Q: Which surface of bacterial translation initiation factor IF-3 does this nanobody cover?

Target sequence: MAQFTRVNYKIRVPQVRVLDSNGNMLGVMQTREAQHLADSRGLDLVEITPNAVPPVCKIMDYGKFKYEESIRAKQARKSQKVQKVKEIKFHPGTDTNDFNYKLNQIRDFIKDGCKVKLTLQYRGRENAHRELGEDVINRVLEELKDECFVEQAPKTLGRILGALIGPPRKNAPKPPRPPAPSKDDATGGGIRITVN

Starting nanobody: QVQLVESGGGLVQAGDSLRLACAASGITSRINVMGWFRQAPGKEREYIARIRTKDGDTYYADSVKGRYTISRDNAKNTAYLQMNSLKPEDTANYYCAAKRFYVTNNSSDFYDYWGQGTQVTVSS

Predicted complex (target, then binder):
């Protein structure tokens, strides 16, 4: 809502609901009273919920807020460059050397923070033996079970078996003291709730 | 292509044991994992246990560890759930499920095939 935020004298409604800089409700008051209150605190009156009745405003340092939002947006754009998806193609008859080469490519992409789309296309007689392609994809998943996270379960659409894997989930939701052999990744309950 | 049929449910007393069976038919060579879920009235479906068909590797939910045992007869394509020391809170509809792919996530979204369920009722 960056470009259309009303601040101070641009707020023309007669009454507003006001929050202080800490988010505490100060109540409904005339817009002039809210402006005077913001001015007396050396702050701005900022309309945060224009569609509410009455609109909700917050008393805050708007210049500082805009500056901090600019910095966060710049940082977010930089981190987006790490979210690449690479594709690695397999065949039902992939031999051991080709399989190991591709497995190492997947590992490198995962280390670089990429997601990897695994794809396998059935051709000709292969379509009658779909279990062979499933075995190849299963072998990838078994080899990488401790090194990746399955983002999308393997599914067949037409003659293409596809799956999506990515970097392992971070330490935070590791089950407490996991049993040695099997790791069920946690459901992903977020610790950073303010980040959607 | 794969069909799962549960059996062995019924009414039992607290402290009793019960053995559920899940028979798989169709293209069973595609099954990599067999597992059990349950759903009590008014609650969400709960994962219980799974067994990997290739090597018999098992994993159990904490709620049933020590009381339930999952096993498989590969020749019959049948998985079993032995439930011991049953409690009234074990009352639920029990579902067999299977996946084509070994994925460590036990979410129901990763299971490809489902049975119709068999009711287990444990009276106090």
């Amino acid at each position: 809502m960056a470009q259309f935020t009303r601040v101070n004298y641009k707020i023309r409604v007669p009454q507003v609901r006001v929050l202080d800089s800490n988010g505490n409700m100060l109540g409904v008051m005339q817009t002039r009273e809210a402006q005077h209150l913001a001015d007396s605190r050396g702050l701005d009156l900022v309309e945060i919920t224009p569609n509410a009745v009455p609109p909700v405003c917050k008393i805050m340092d708007y210049g500082k807020f805009k500056y901090e939002e600019s910095i966060r947006a710049k940082q977010a754009r930089k981190s987006q460059k790490v979210q690449k998806v690479k594709e690695i193609k397999f065949h039902p008859g992939t031999d051991t050397n080709d399989f190991n080469y591709k497995l190492n490519q997947i590992r490198d992409f995962i280390k670089d923070g990429c997601k990897v789309k695994l794809t396998l296309q059935y051709r000709g007689r292969e379509n009658a033996h779909r279990e062979l392609g499933e075995d190849v994809i299963n072998r990838v998943l078994e080899e990488l079970k401790d090194e990746c996270f399955v983002e999308q379960a393997p599914k067949t659409l037409g003659r293409i078996l596809g799956a999506l894997i990515g970097p392992p989930r971070k330490n935070a939701p590791k089950p407490p003291r996991p049993p040695a052999p099997s790791k069920d990744d946690a459901t992903g309950g977020g610790i950073r709730i303010t980040v959607n | 292509q794969v069909q799962l049929v549960e059996s062995g449910g019924g009414l039992v007393q607290a402290g009793d044991s019960l053995r559920l069976a899940c028979a798989a038919s169709g293209i069973t060579s595609r099954i990599n994992v067999m597992g059990w879920f349950r759903q009590a009235p008014g609650k969400e479906r709960e994962y219980i246990a799974r067994i990997r068909t290739k090597d018999g590797d098992t994993y159990y939910a904490d709620s049933v560890k020590g009381r339930y045992t999952i096993s498989r007869d590969n020749a019959k394509n049948t998985a079993y759930l032995q439930m011991n020391s049953l409690k009234p809170e074990d009352t639920a509809n029990y579902y067999c499920a299977a996946k084509r792919f070994y994925v460590t996530n036990n979410s129901s979204d990763f299971y490809d095939y489902w049975g119709q369920g068999t009711q287990v009722t444990v009276s106090s």

A: It covers one face of a helix and the adjoining strands and loops. All structures and outcomes here come from prediction, not from measured affinities. Numbering runs sequentially along each chain, without an antibody scheme.

Q: How does the binder fare with p.Arg30Tyr/p.Arg100Lys/p.Phe110Tyr?

A: Arg30 in CDR1 and Arg100 in CDR3 form salt bridges with target Glu134. Arg100 also makes a backbone hydrogen bond to target Asn138, and Phe110 rests on target Val150 and Ala153. The predicted effect is negative. No reliable pose emerges, perhaps because both partners of Glu134 change at once.

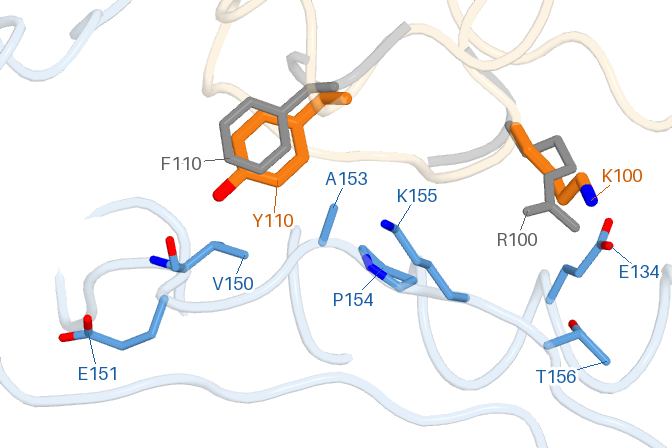
The p.Arg100Lys/p.Phe110Tyr sites near target Glu134, Val150 and Ala153, with old side chains gray, new ones orange and target residues blue. Throughout, dashed lines are the polar contacts of just the one model drawn; some don't hold up in repeat predictions, and the text doesn't count them.

Q: What about p.Arg30Tyr/p.Tyr59Leu?

A: Arg30 pairs with target Glu134, while Tyr59 in CDR2 has no stable contact. The calculation disfavors this candidate. Its placement is uncertain, but neutral tyrosine cannot supply a salt bridge, which may contribute.

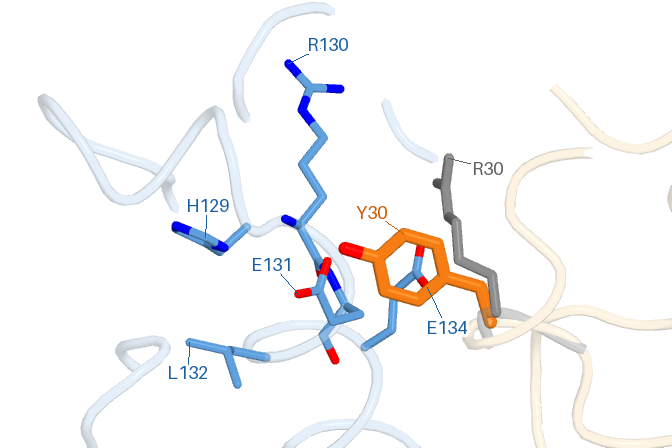
The p.Arg30Tyr site near target Glu131 and Glu134.

Q: And p.Arg52Lys/p.Phe101Ile?

A: Arg52 in CDR2 forms a salt bridge with target Glu142. Phe101 in CDR3 nestles among target Glu134, Ile137, Asn138, Pro154 and Leu161. This is a predicted loss, with no dependable pose. Isoleucine may fill that patch poorly, and lysine lacks arginine's broad hydrogen-bonding tip.

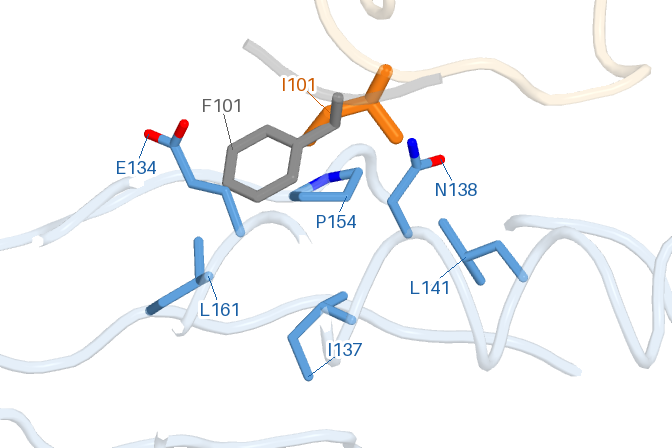
The p.Phe101Ile site near target Ile137, Pro154 and Leu161.

Q: What comes of p.Tyr59Ala/p.Arg100Gln/p.Phe101Leu?

A: Tyr59 holds no lasting contact, Arg100 engages target Glu134 and Asn138, and Phe101 covers the patch around target Ile137. The combination is disfavored by the calculation, which cannot place it reliably. A charge and an aromatic ring disappear together, and either could matter.

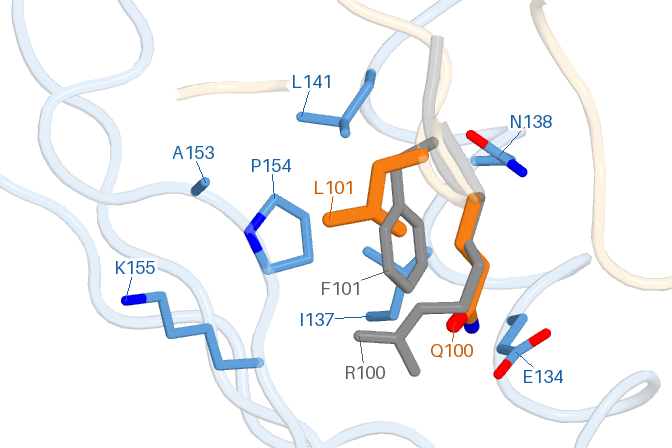
The p.Arg100Gln/p.Phe101Leu sites near target Glu134, Ile137 and Asn138.

Q: How about p.Arg30Lys/p.Tyr102Ser/p.Thr104Phe?

A: Arg30 pairs with target Glu134. In CDR3, Tyr102 makes a backbone hydrogen bond to target Asn138, and Thr104 has no regular partner. The predicted effect is negative, and the pose is unresolved. Lysine keeps the charge and serine could keep a backbone bond, so the contacts offer no clear explanation.

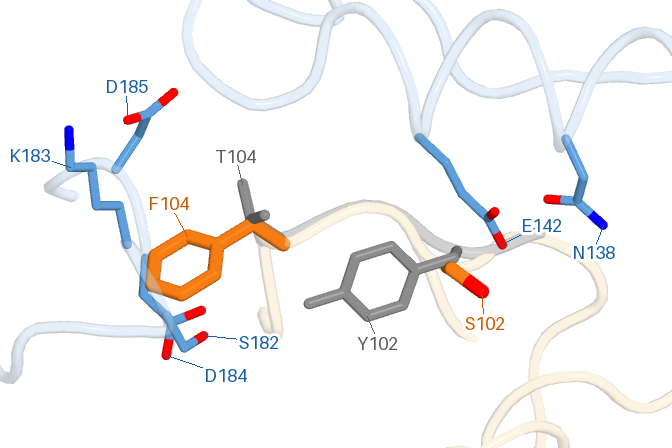
The p.Tyr102Ser/p.Thr104Phe sites near target Asn138, Glu142 and Ser182.

Q: What does p.Arg52Leu/p.Phe101His do?

A: Arg52 pairs with target Glu142, and Phe101 lies against target Ile137, Pro154 and Leu161. A loss is predicted, without a trustworthy pose. Leucine cannot form the salt bridge, and histidine is probably too polar for that largely hydrophobic patch.

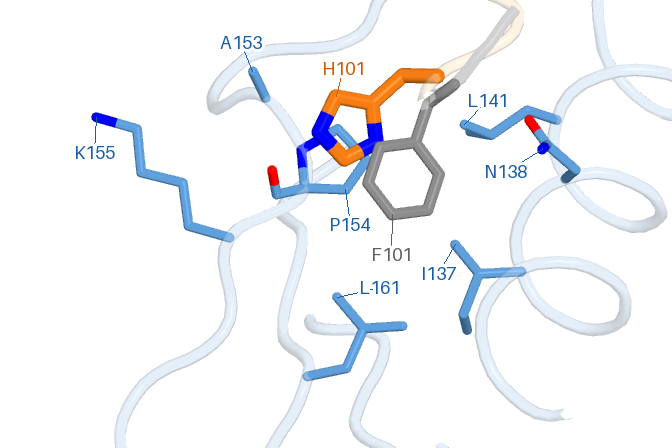
The p.Phe101His site near target Ile137, Pro154 and Leu161.

Q: And p.Tyr102Trp/p.Val103Leu?

A: Tyr102 has its backbone bond to target Asn138, and Val103 touches target Val150. The calculation disfavors the pair and settles on no clear arrangement. Both side chains grow, so crowding is possible. The starting nanobody remains the incumbent, the best design so far.

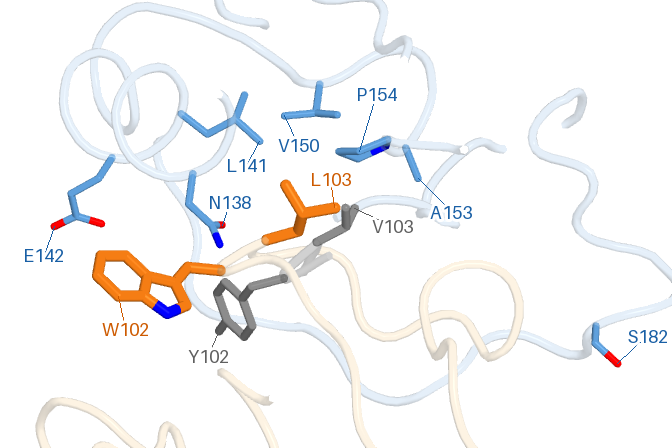
The p.Tyr102Trp/p.Val103Leu sites near target Asn138, Leu141 and Val150.

Q: What happens with p.Asn32Gln/p.Asn105Gln?

A: Asn32 in CDR1 only grazes target Asn138, and Asn105 in CDR3 has no stable contact. The predicted gain is large, making this the incumbent. In a shifted pose, Gln32 touches and hydrogen-bonds to target Asn138. Gln105 lies against target Phe149 and Val150 and hydrogen-bonds to the latter's backbone, while Phe101 now also reaches target Leu141. An extra methylene probably brings each amide within reach, though their contributions cannot be separated.

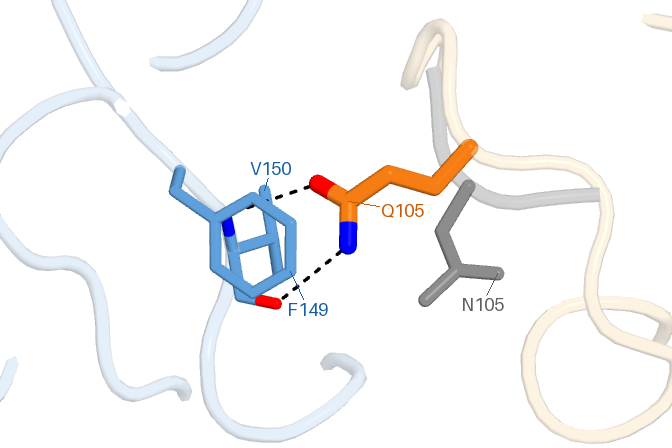
The p.Asn105Gln site near target Phe149 and Val150.

Q: On that incumbent, what of p.Phe101Gly/p.Asp109Leu?

A: Phe101 covers the hydrophobic patch, now including target Leu141, while Asp109 in CDR3 just brushes target Ala153. The predicted effect is strongly negative, with no credible pose. Glycine probably leaves the patch empty and loosens the loop, although Leu109 may share the blame.

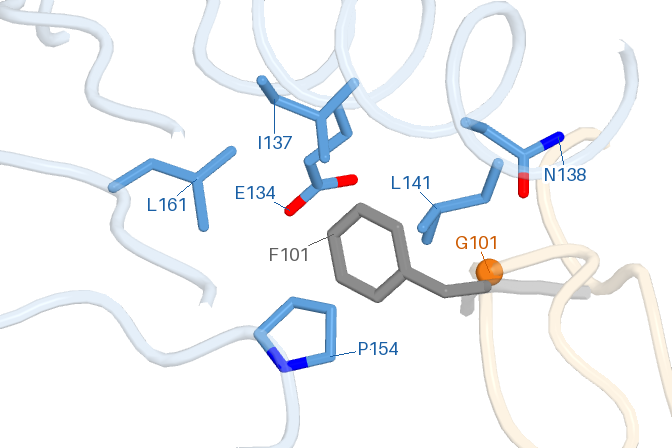
The p.Phe101Gly site near target Ile137, Leu141 and Leu161.

Q: How does p.Asp57Ser/p.Asp109Glu compare?

A: Asp57 in CDR2 has no consistent partner, and Asp109 skims target Ala153. This candidate is favored by the calculation and becomes the incumbent. The pose shifts, yet Ser57 gains no stable contact and Glu109 still only skims Ala153, so the contacts leave the gain unexplained.

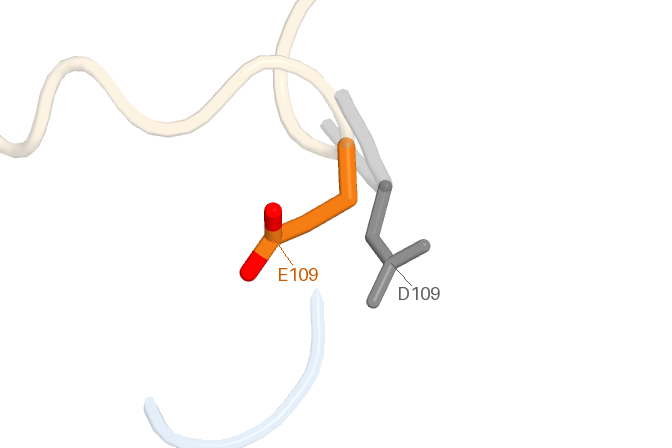
The p.Asp109Glu site, with no target residue close enough to draw.

Q: What about p.Phe101Trp/p.Tyr102Ile/p.Asn106Asp?

A: Phe101 occupies the hydrophobic patch. Tyr102 has its backbone bond to target Asn138 and now leans on target Lys145, while Asn106 in CDR3 has no regular contact. The predicted effect is positive, and all three replacements carry forward. In a different pose, Trp101 meets target Glu134, Ile137, Pro154 and Leu161. Ile102 keeps the backbone bond and rests on target Asn138 and Glu142, and Asp106 stays unengaged. A broader ring beside a more compact neighbor may fit the helix better, but no replacement is isolated.

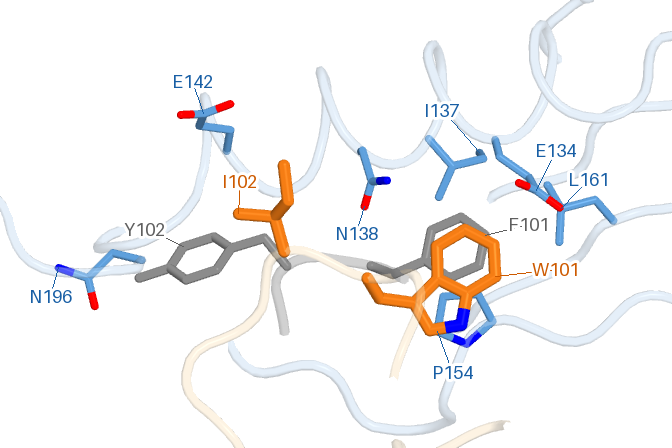
The p.Phe101Trp/p.Tyr102Ile sites near target Ile137, Asn138, Glu142 and Leu161.

Q: And p.Tyr59Ser/p.Ile102Tyr/p.Gln105Tyr?

A: Tyr59 lacks a stable contact, Ile102 sits against target Asn138 and Glu142, and Gln105 engages target Phe149 and Val150. A large loss is predicted. The pose changes, with Ser59 unengaged and Tyr105 making the same contacts as glutamine. Tyr102 retains the backbone bond and Glu142 contact, but leans on target Lys145 instead of Asn138. The added bulk may displace the loop, though such similar contacts hardly explain the size of the loss.

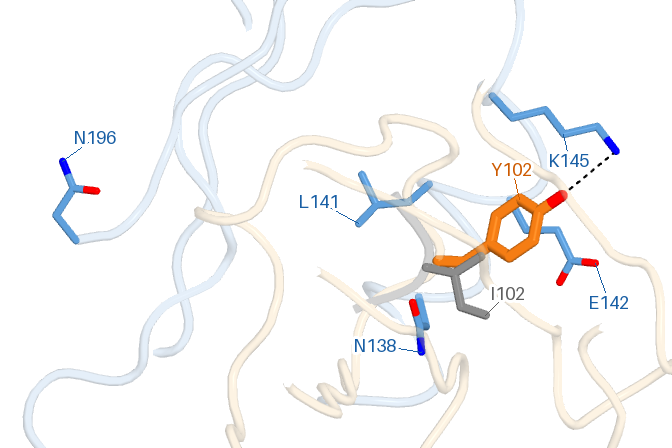
The p.Ile102Tyr site near target Asn138, Glu142 and Lys145.

Q: What follows from p.Trp101Arg/p.Ile102Asn?

A: Trp101 covers target Ile137, Pro154 and Leu161, and Ile102 contacts target Asn138 and Glu142. The calculation strongly disfavors this candidate and finds no reliable placement. Trading two hydrophobic side chains for a charged and a polar one probably undermines the packing.

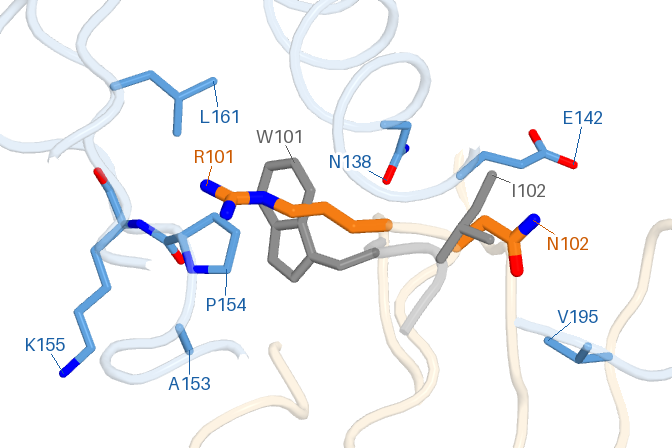
The p.Trp101Arg/p.Ile102Asn sites near target Asn138, Pro154 and Leu161.

Q: How does p.Arg30Ser/p.Tyr59Trp fare?

A: In the incumbent, Arg30 lies against both Glu131 and Glu134 of the target and forms salt bridges with them. Tyr59 still has no regular partner. The result is a large predicted loss. The pose differs, and neither Ser30 nor Trp59 holds a contact. The missing salt bridges are the likelier cause, though an effect of Trp59 cannot be excluded.

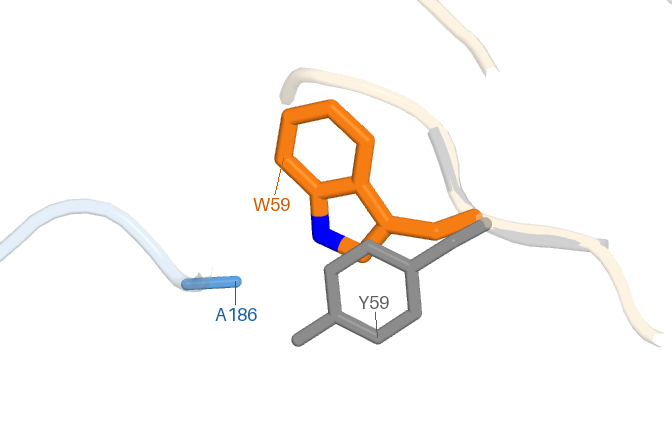
The p.Tyr59Trp site near target Ala186.

Q: And p.Asp55Ile/p.Phe110Tyr?

A: Asp55 in CDR2 has no stable contact, and Phe110 rests on target Val150 and Ala153. The predicted effect is about neutral, so the incumbent stays. In an altered pose, Ile55 remains unengaged, while Tyr110 keeps both contacts and hydrogen-bonds to the Val150 backbone. That bond may merely repay the cost of taking a polar group out of water.

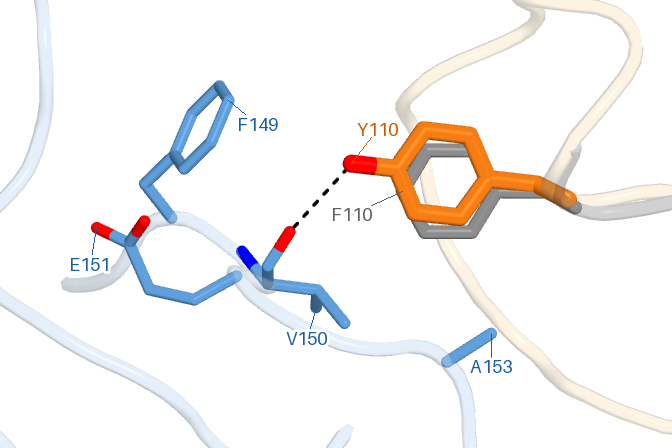
The p.Phe110Tyr site near target Val150 and Ala153.

Q: Which design is best overall?

A: It carries p.Asn32Gln/p.Asp57Ser/p.Phe101Trp/p.Tyr102Ile/p.Asn105Gln/p.Asn106Asp/p.Asp109Glu. Its predicted gain over the start is large, though confidence in the modelled interface is only moderate.

Final nanobody: QVQLVESGGGLVQAGDSLRLACAASGITSRIQVMGWFRQAPGKEREYIARIRTKDGSTYYADSVKGRYTISRDNAKNTAYLQMNSLKPEDTANYYCAAKRWIVTQDSSEFYDYWGQGTQVTVSS

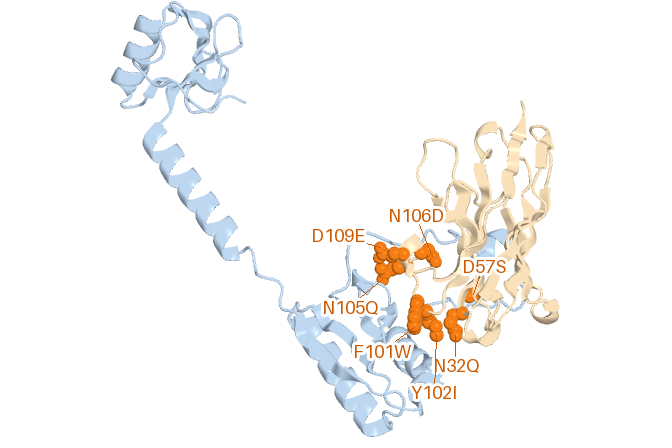
The final complex, with the target pale blue, the binder pale orange and side chains that differ from the start as orange spheres.

Q: What does this target want from a binder?

A: The predictions favor arginines facing the helix's glutamates: binder Arg30 at target Glu131 and Glu134, Arg100 at Glu134, and Arg52 at Glu142. They favor a large hydrophobic aromatic at binder position 101, over target Ile137, Pro154 and Leu161. Beside it, compact Ile102 and Val103 meet target Asn138 and Leu141, respectively. Along the strand, Gln105 reaches the backbone of target Val150, and position 110 appears to accept phenylalanine or tyrosine. Framework Lys65 also touches target Pro179, but is never varied.

Every candidate combines replacements, so these preferences are inferences. The predictions argue against replacing those arginines, even with lysine, against smaller, polar or charged side chains at 101, and against added bulk at 102 and 103.